# A nanobody against an NAD-dependent protein deacylase

The nanobody covered a surface of its target, an NAD-dependent protein deacylase, where helices bearing hydrophobic and acidic side chains meet loops with exposed backbone. All structures and outcomes described here were computed rather than measured.

Target sequence: MNDHVADRLASTKFLLVITGAGISAESGIPTFRGNEGLWKNYRAEELATPQAFARDPETVWKWYDWRRGIIGKAEPNAGHLAIKELEDLFDNFLLITQNVDGLHGRTGIRNMVEIHGNLWRVRCTQEGTTSMLMDVPLRSVPPKCECGALLRPDVVWFGESIPTLALESAFRVIEQCDTLIVVGTSGVVYPVASFPQTVKNNGGFVIEVNVEPTPISSVADASLYGNSGDILPMLVKWLRQKRQET

Starting nanobody: QVQLQESGGGLVQAGGSLRVSCAASGRTEPFKVMAWFRQAPGKEREFLAAMLYKLAPVYGDSVRGRFTISRDYAKNSVDLQLDGLRPEDTAVYYCAATDRYSKELEPGDFDYWGQGTQVTVSS

Residues were numbered sequentially along each chain, without an antibody numbering scheme. Each trial made replacements in the best nanobody so far, called the working design.

## Trial 1: Leu52Val/Tyr101Trp

Leu52 in CDR2 rested on target Pro191, while Tyr101 in CDR3 packed against target Leu167 and Phe171 and shared a backbone hydrogen bond with Ile162. When Leu52Val/Tyr101Trp was introduced, predicted binding declined. Tryptophan kept those contacts and added target Ser161 and Thr164, but the shorter valine hardly reached Pro191, a loss that may have outweighed the gains.

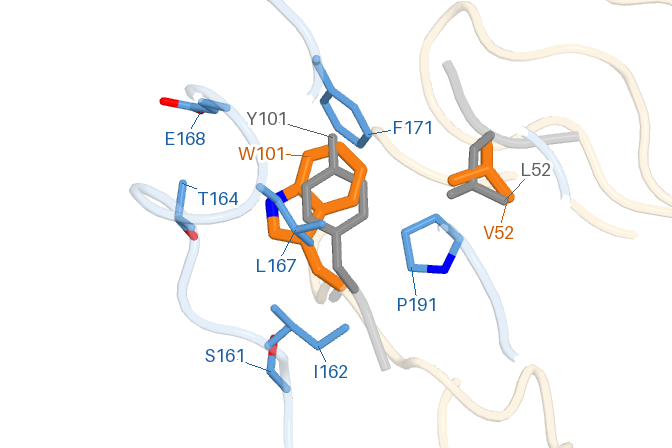
Leu52Val/Tyr101Trp near target Leu167, Phe171 and Pro191, with old side chains gray, new ones orange and target residues blue. Dashes in these pictures mark polar contacts in a single prediction; only those that persist from model to model count as bonds in the text.

## Trial 2: Leu52Pro/Leu55Trp/Ser102His

Near Leu52, Leu55 of CDR2 lay against target Phe171, Phe195 and Thr198; Ser102 of CDR3 grazed target Glu160, Ile162, Tyr190 and Pro191. Once the binder acquired these replacements, the complex was predicted to be far less stable. No reliable binding arrangement emerged, leaving crowding or a proline-distorted loop as conjectures.

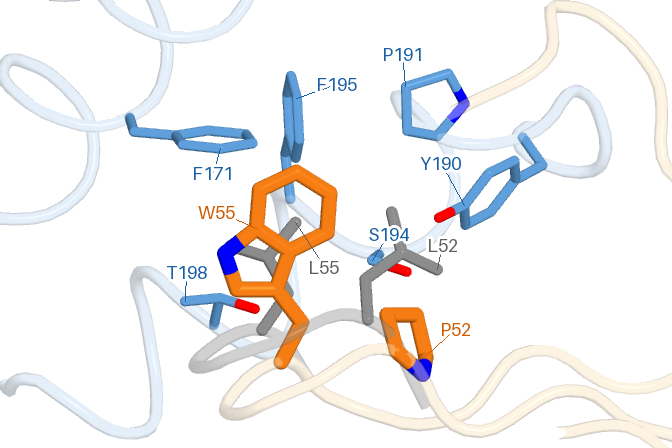
Leu52Pro/Leu55Trp beside target Phe171, Pro191 and Phe195.

## Trial 3: Arg100Asn/Asp109Ser

Both CDR3 residues brushed target Gly159, and Arg100 also brushed Ser161. In the Arg100Asn/Asp109Ser variant, the modelled hold was essentially unchanged, and the starting design was retained. Asn100 still skimmed Ser161 and Ser109 had no persistent partner, suggesting that these charges contributed little here.

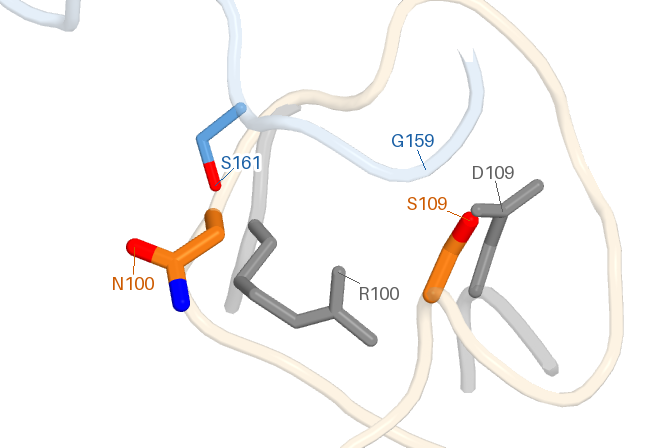
Arg100Asn/Asp109Ser with target Gly159 and Ser161.

## Trial 4: Val58Ala/Tyr101Trp

Val58 in CDR2 touched target Tyr190 and Ser194, while Tyr101 lay on target Leu167 and Phe171. With Val58Ala/Tyr101Trp, the computed complex seemed far more tightly bound, and this variant became the working design.

Ala58 retained only Tyr190, whereas Trp101 kept tyrosine's contacts and reached target Pro191. Binder Lys103 gained target Val189, and binder Ala56 stopped packing against Thr198. The broader ring and smaller residue 58 may together have improved the fit, although tryptophan had not sufficed alongside Leu52Val.

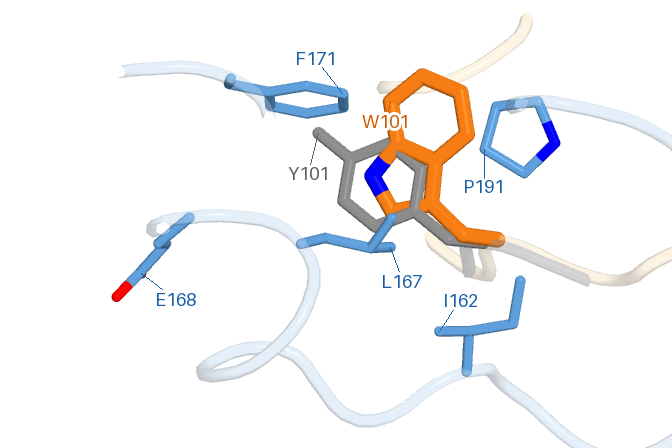
Tyr101Trp among target Ile162, Leu167, Phe171 and Pro191.

## Trial 5: Leu55Phe/Lys103Asn/Leu105Arg

Leu55 occupied the target's Phe171 and Phe195 patch. In CDR3, Lys103 packed against target His116, Val156 and Val189 and hydrogen-bonded to the backbones of Val156 and Tyr190, while Leu105 leaned on Tyr190. When these replacements entered the working design, predicted binding declined sharply. The nanobody could not be placed reliably; asparagine may have lacked lysine's reach, but all three changes disturbed packing residues.

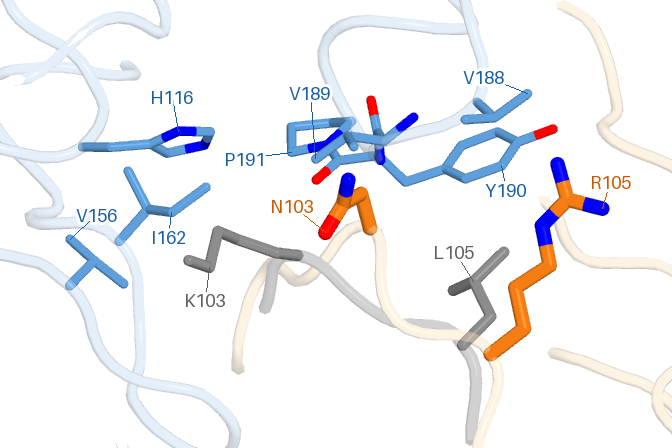
Lys103Asn/Leu105Arg laid onto the earlier design's pose, near target His116, Val156 and Tyr190.

## Trial 6: Leu55Tyr/Ala58Tyr

Leu55 contacted target Phe171, Ser194, Phe195 and Thr198, and Ala58 met target Tyr190. With both tyrosines acquired, the complex was expected to be much less stable. Its geometry was uncertain, but two bulky rings plausibly overfilled the space beneath CDR2.

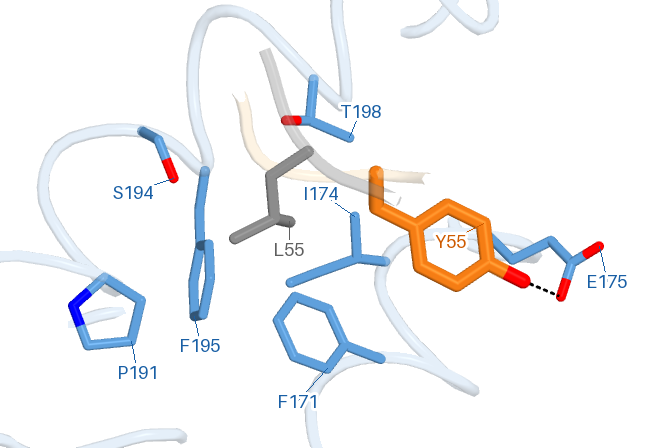
Leu55Tyr beside target Phe171, Ile174 and Phe195.

## Trial 7: Glu29Phe/Ala58Val/Arg100His

Glu29 in CDR1 had no regular partner, Ala58 touched target Tyr190, and Arg100 now hydrogen-bonded to the target's Gly159 backbone. In this variant, the predicted hold was far weaker. Phe29 remained unengaged, Val58 kept Tyr190, and His100 exchanged the hydrogen bond for packing against target Ser161. Despite added packing elsewhere, binder Ala56 lost its backbone hydrogen bond to target Ser194, perhaps because the restored valine displaced CDR2.

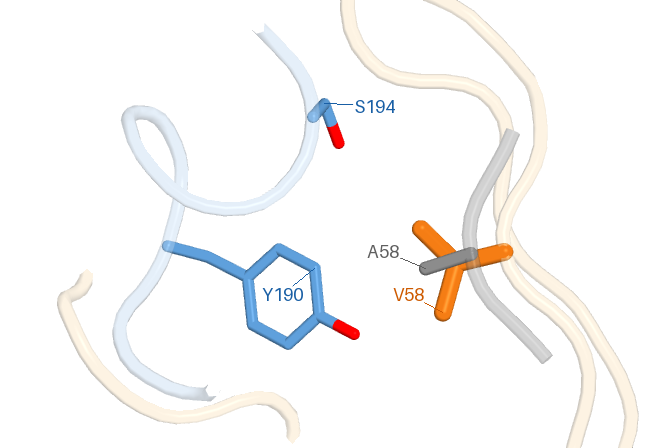
Ala58Val with target Tyr190 and Ser194.

## Trial 8: Tyr59Gly/Glu104Arg

Tyr59 in CDR2 grazed target Tyr190, and Glu104 in CDR3 lay against target Phe158. With Tyr59Gly/Glu104Arg, the modelled complex seemed more tightly bound, and both replacements were carried forward. Gly59 remained peripheral, while Arg104 kept Phe158 and formed a salt bridge with target Glu45. That charge pairing may have helped, though its effect was not isolated.

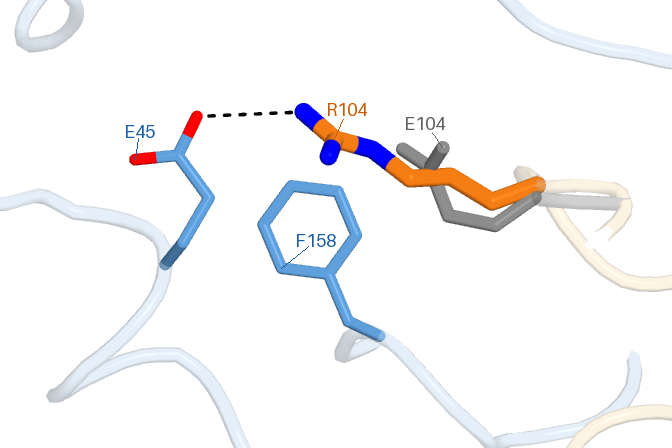
Glu104Arg with target Glu45 and Phe158.

## Trial 9: Leu55Ile/Ser102Pro

Leu55 still sat against the target's helices, and Ser102 skimmed target Glu160 and Ile162. When Leu55Ile/Ser102Pro was introduced, computed binding fell steeply. No dependable arrangement was found. Isoleucine's branching near the backbone might have spoiled the fit, or proline might have bent CDR3.

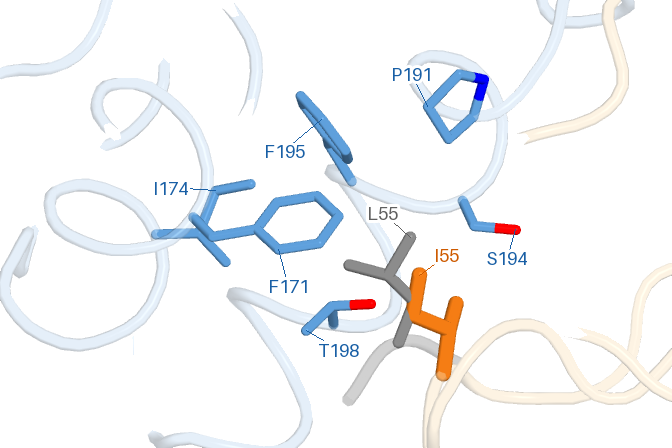
Leu55Ile laid onto the earlier design's pose, near target Phe171, Phe195 and Thr198.

## Trial 10: Leu55Gly/Gly59Ser/Asp109Asn

Unlike the well-packed Leu55, Gly59 and Asp109 only brushed target Tyr190 and Gly159, respectively. After the binder acquired these replacements, the predicted complex was far less stable. Contacts could not be assigned with confidence, but removing leucine's side chain probably left the hydrophobic patch uncovered.

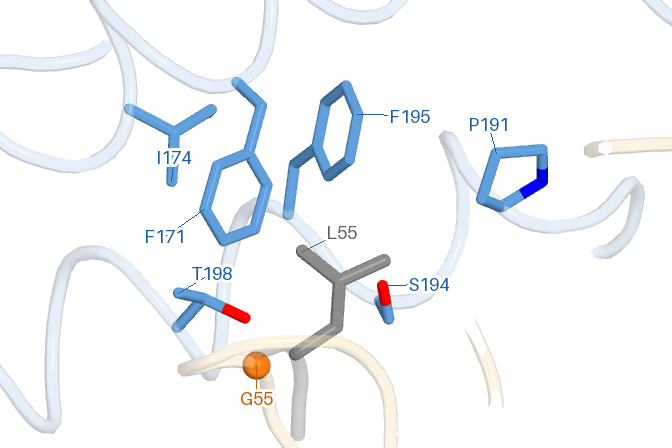
Leu55Gly facing target Phe171, Phe195 and Thr198.

## Trial 11: Ala56Gln/Ser102Arg

Ala56 in CDR2 touched target Gln197 and hydrogen-bonded through its backbone to Ser194 and Thr198; binder Ser102 made only glancing contacts. In the Ala56Gln/Ser102Arg variant, the computed hold was much weaker. Gln56 added a hydrogen bond to target Asn201, and Arg102 packed against target Gly159 and Glu160, taking over binder Arg100's bond to Gly159. These richer contacts did not explain the decline.

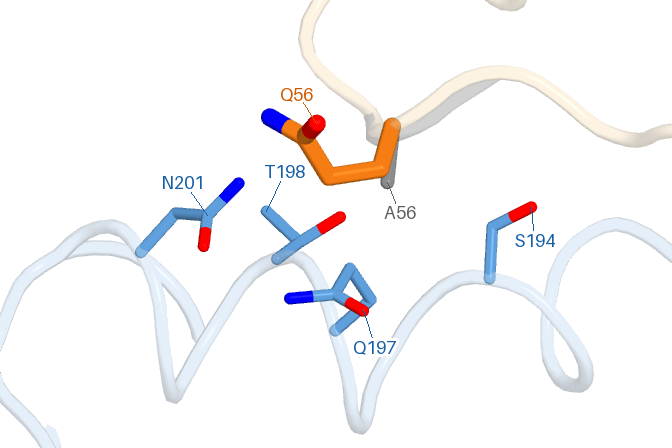
Ala56Gln beside target Ser194, Gln197, Thr198 and Asn201.

## Trial 12: Lys54Arg/Gly59Tyr/Trp101Phe

Lys54 in CDR2 formed a salt bridge with target Glu175, Gly59 grazed target Tyr190, and Trp101 covered target Leu167, Phe171 and Pro191. With these replacements, the predicted complex seemed more tightly bound, and the variant became the working design.

Arg54 bridged both Glu168 and Glu175 of the target and packed against Phe171. Phe101 preserved tryptophan's contacts, Tyr59 stayed marginal, and binder Tyr53 and Ala56 gained packing on target Phe171 and Thr198, respectively. Arginine's broad charged group plausibly suited the paired carboxylates, but the gain belonged to the whole set.

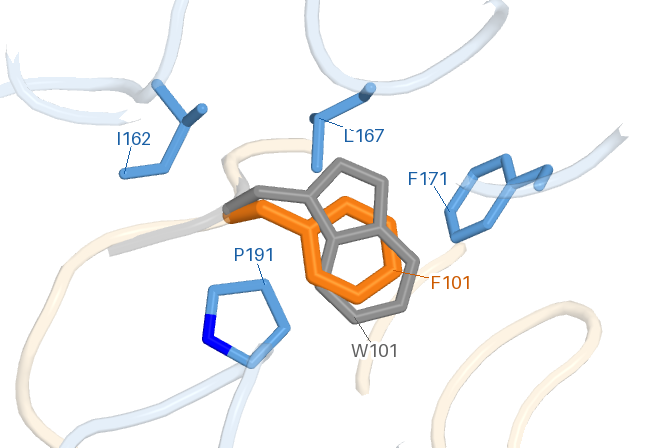
Trp101Phe among target Ile162, Leu167, Phe171 and Pro191.

## Trial 13: Leu55Trp/Ala56Ser/Ser102Ala

Leu55 and Ala56 engaged the target helix around Thr198, while Ser102 lightly touched the neighbouring loops. When these replacements were introduced, modelled binding declined greatly. No trustworthy pose resulted; as in trial 2, tryptophan may have been too large, although both variants also altered Ser102.

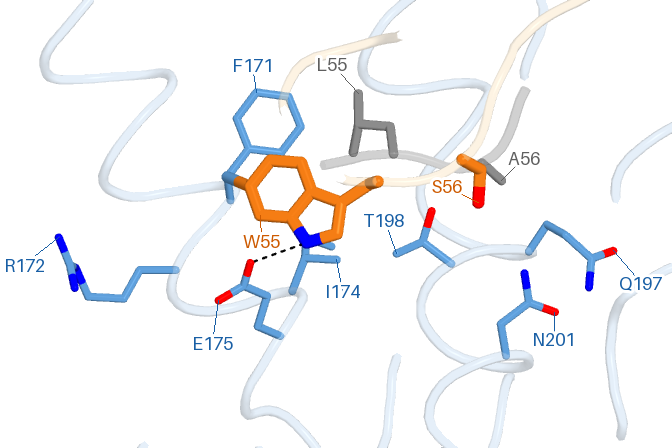
Leu55Trp/Ala56Ser near target Phe171, Ile174, Gln197 and Thr198.

## Trial 14: Arg54Thr/Arg104His/Leu105Phe

Arg54 paired with target Glu168 and Glu175, while Arg104 and Leu105 rested on target Phe158 and Tyr190, respectively. Once the binder acquired these replacements, the complex was expected to be far less stable. Its arrangement was unresolved, but short, neutral threonine could not supply the salt bridges, which probably contributed.

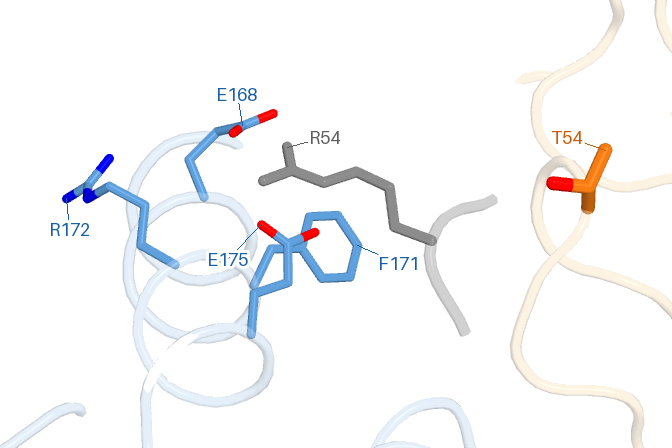
Arg54Thr laid onto the earlier design's pose, near target Glu168, Phe171 and Glu175.

## Trial 15: Ala58Glu/Lys103Tyr

Ala58 met target Tyr190, and Lys103 reached among target His116, Phe158 and Val189 to the Val156 backbone. In the Ala58Glu/Lys103Tyr variant, the predicted hold was far weaker. The binder had no convincing placement. A rigid ring may have substituted poorly for flexible lysine, or glutamate may have brought unwelcome bulk and charge.

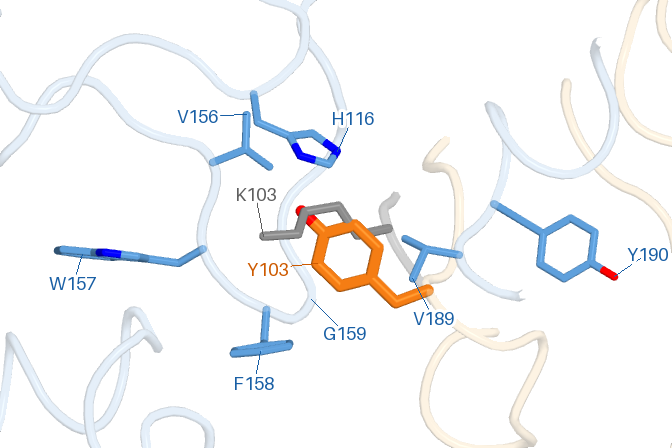
Lys103Tyr among target His116, Val156, Phe158 and Val189.

## What the predictions favored

The best design came from trial 12 and carried Lys54Arg/Val58Ala/Tyr101Phe/Glu104Arg, with Tyr59 restored. It was predicted to bind far better than the start, through a confidently modelled interface.

Final nanobody: QVQLQESGGGLVQAGGSLRVSCAASGRTEPFKVMAWFRQAPGKEREFLAAMLYRLAPAYGDSVRGRFTISRDYAKNSVDLQLDGLRPEDTAVYYCAATDRFSKRLEPGDFDYWGQGTQVTVSS

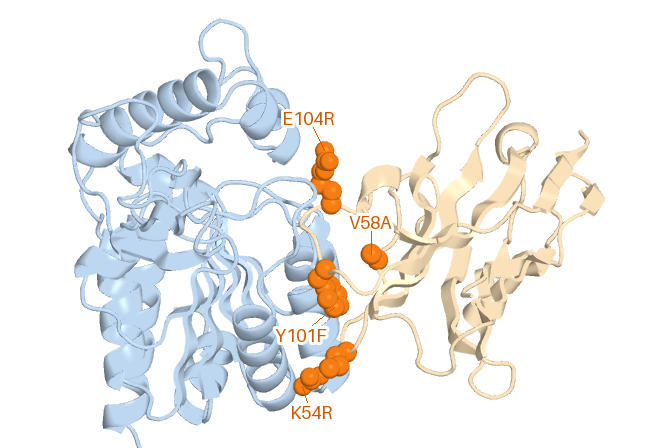
The whole final complex, with the target pale blue, the binder pale orange and side chains differing from the start as orange spheres.

In CDR2, the predictions favored arginine at 54 against target Glu168 and Glu175, leucine at 55 on target Phe171 and Phe195, and small alanines at 56 and 58. In CDR3, they favored an aromatic ring at 101 over target Leu167, Phe171 and Pro191, serine at 102, and lysine at 103 reaching the target's Val156 backbone. Binder Arg104 and Leu105 covered target Phe158 and Tyr190, although the salt bridge to Glu45 did not persist.

The predictions argued against replacing binder Leu55, Ser102 or Lys103, or enlarging Ala58. Every such variant fared far worse, though always alongside other replacements, so these preferences remained inferences. Preserving close hydrophobic fit and backbone hydrogen bonds appeared more useful than simply adding contacts.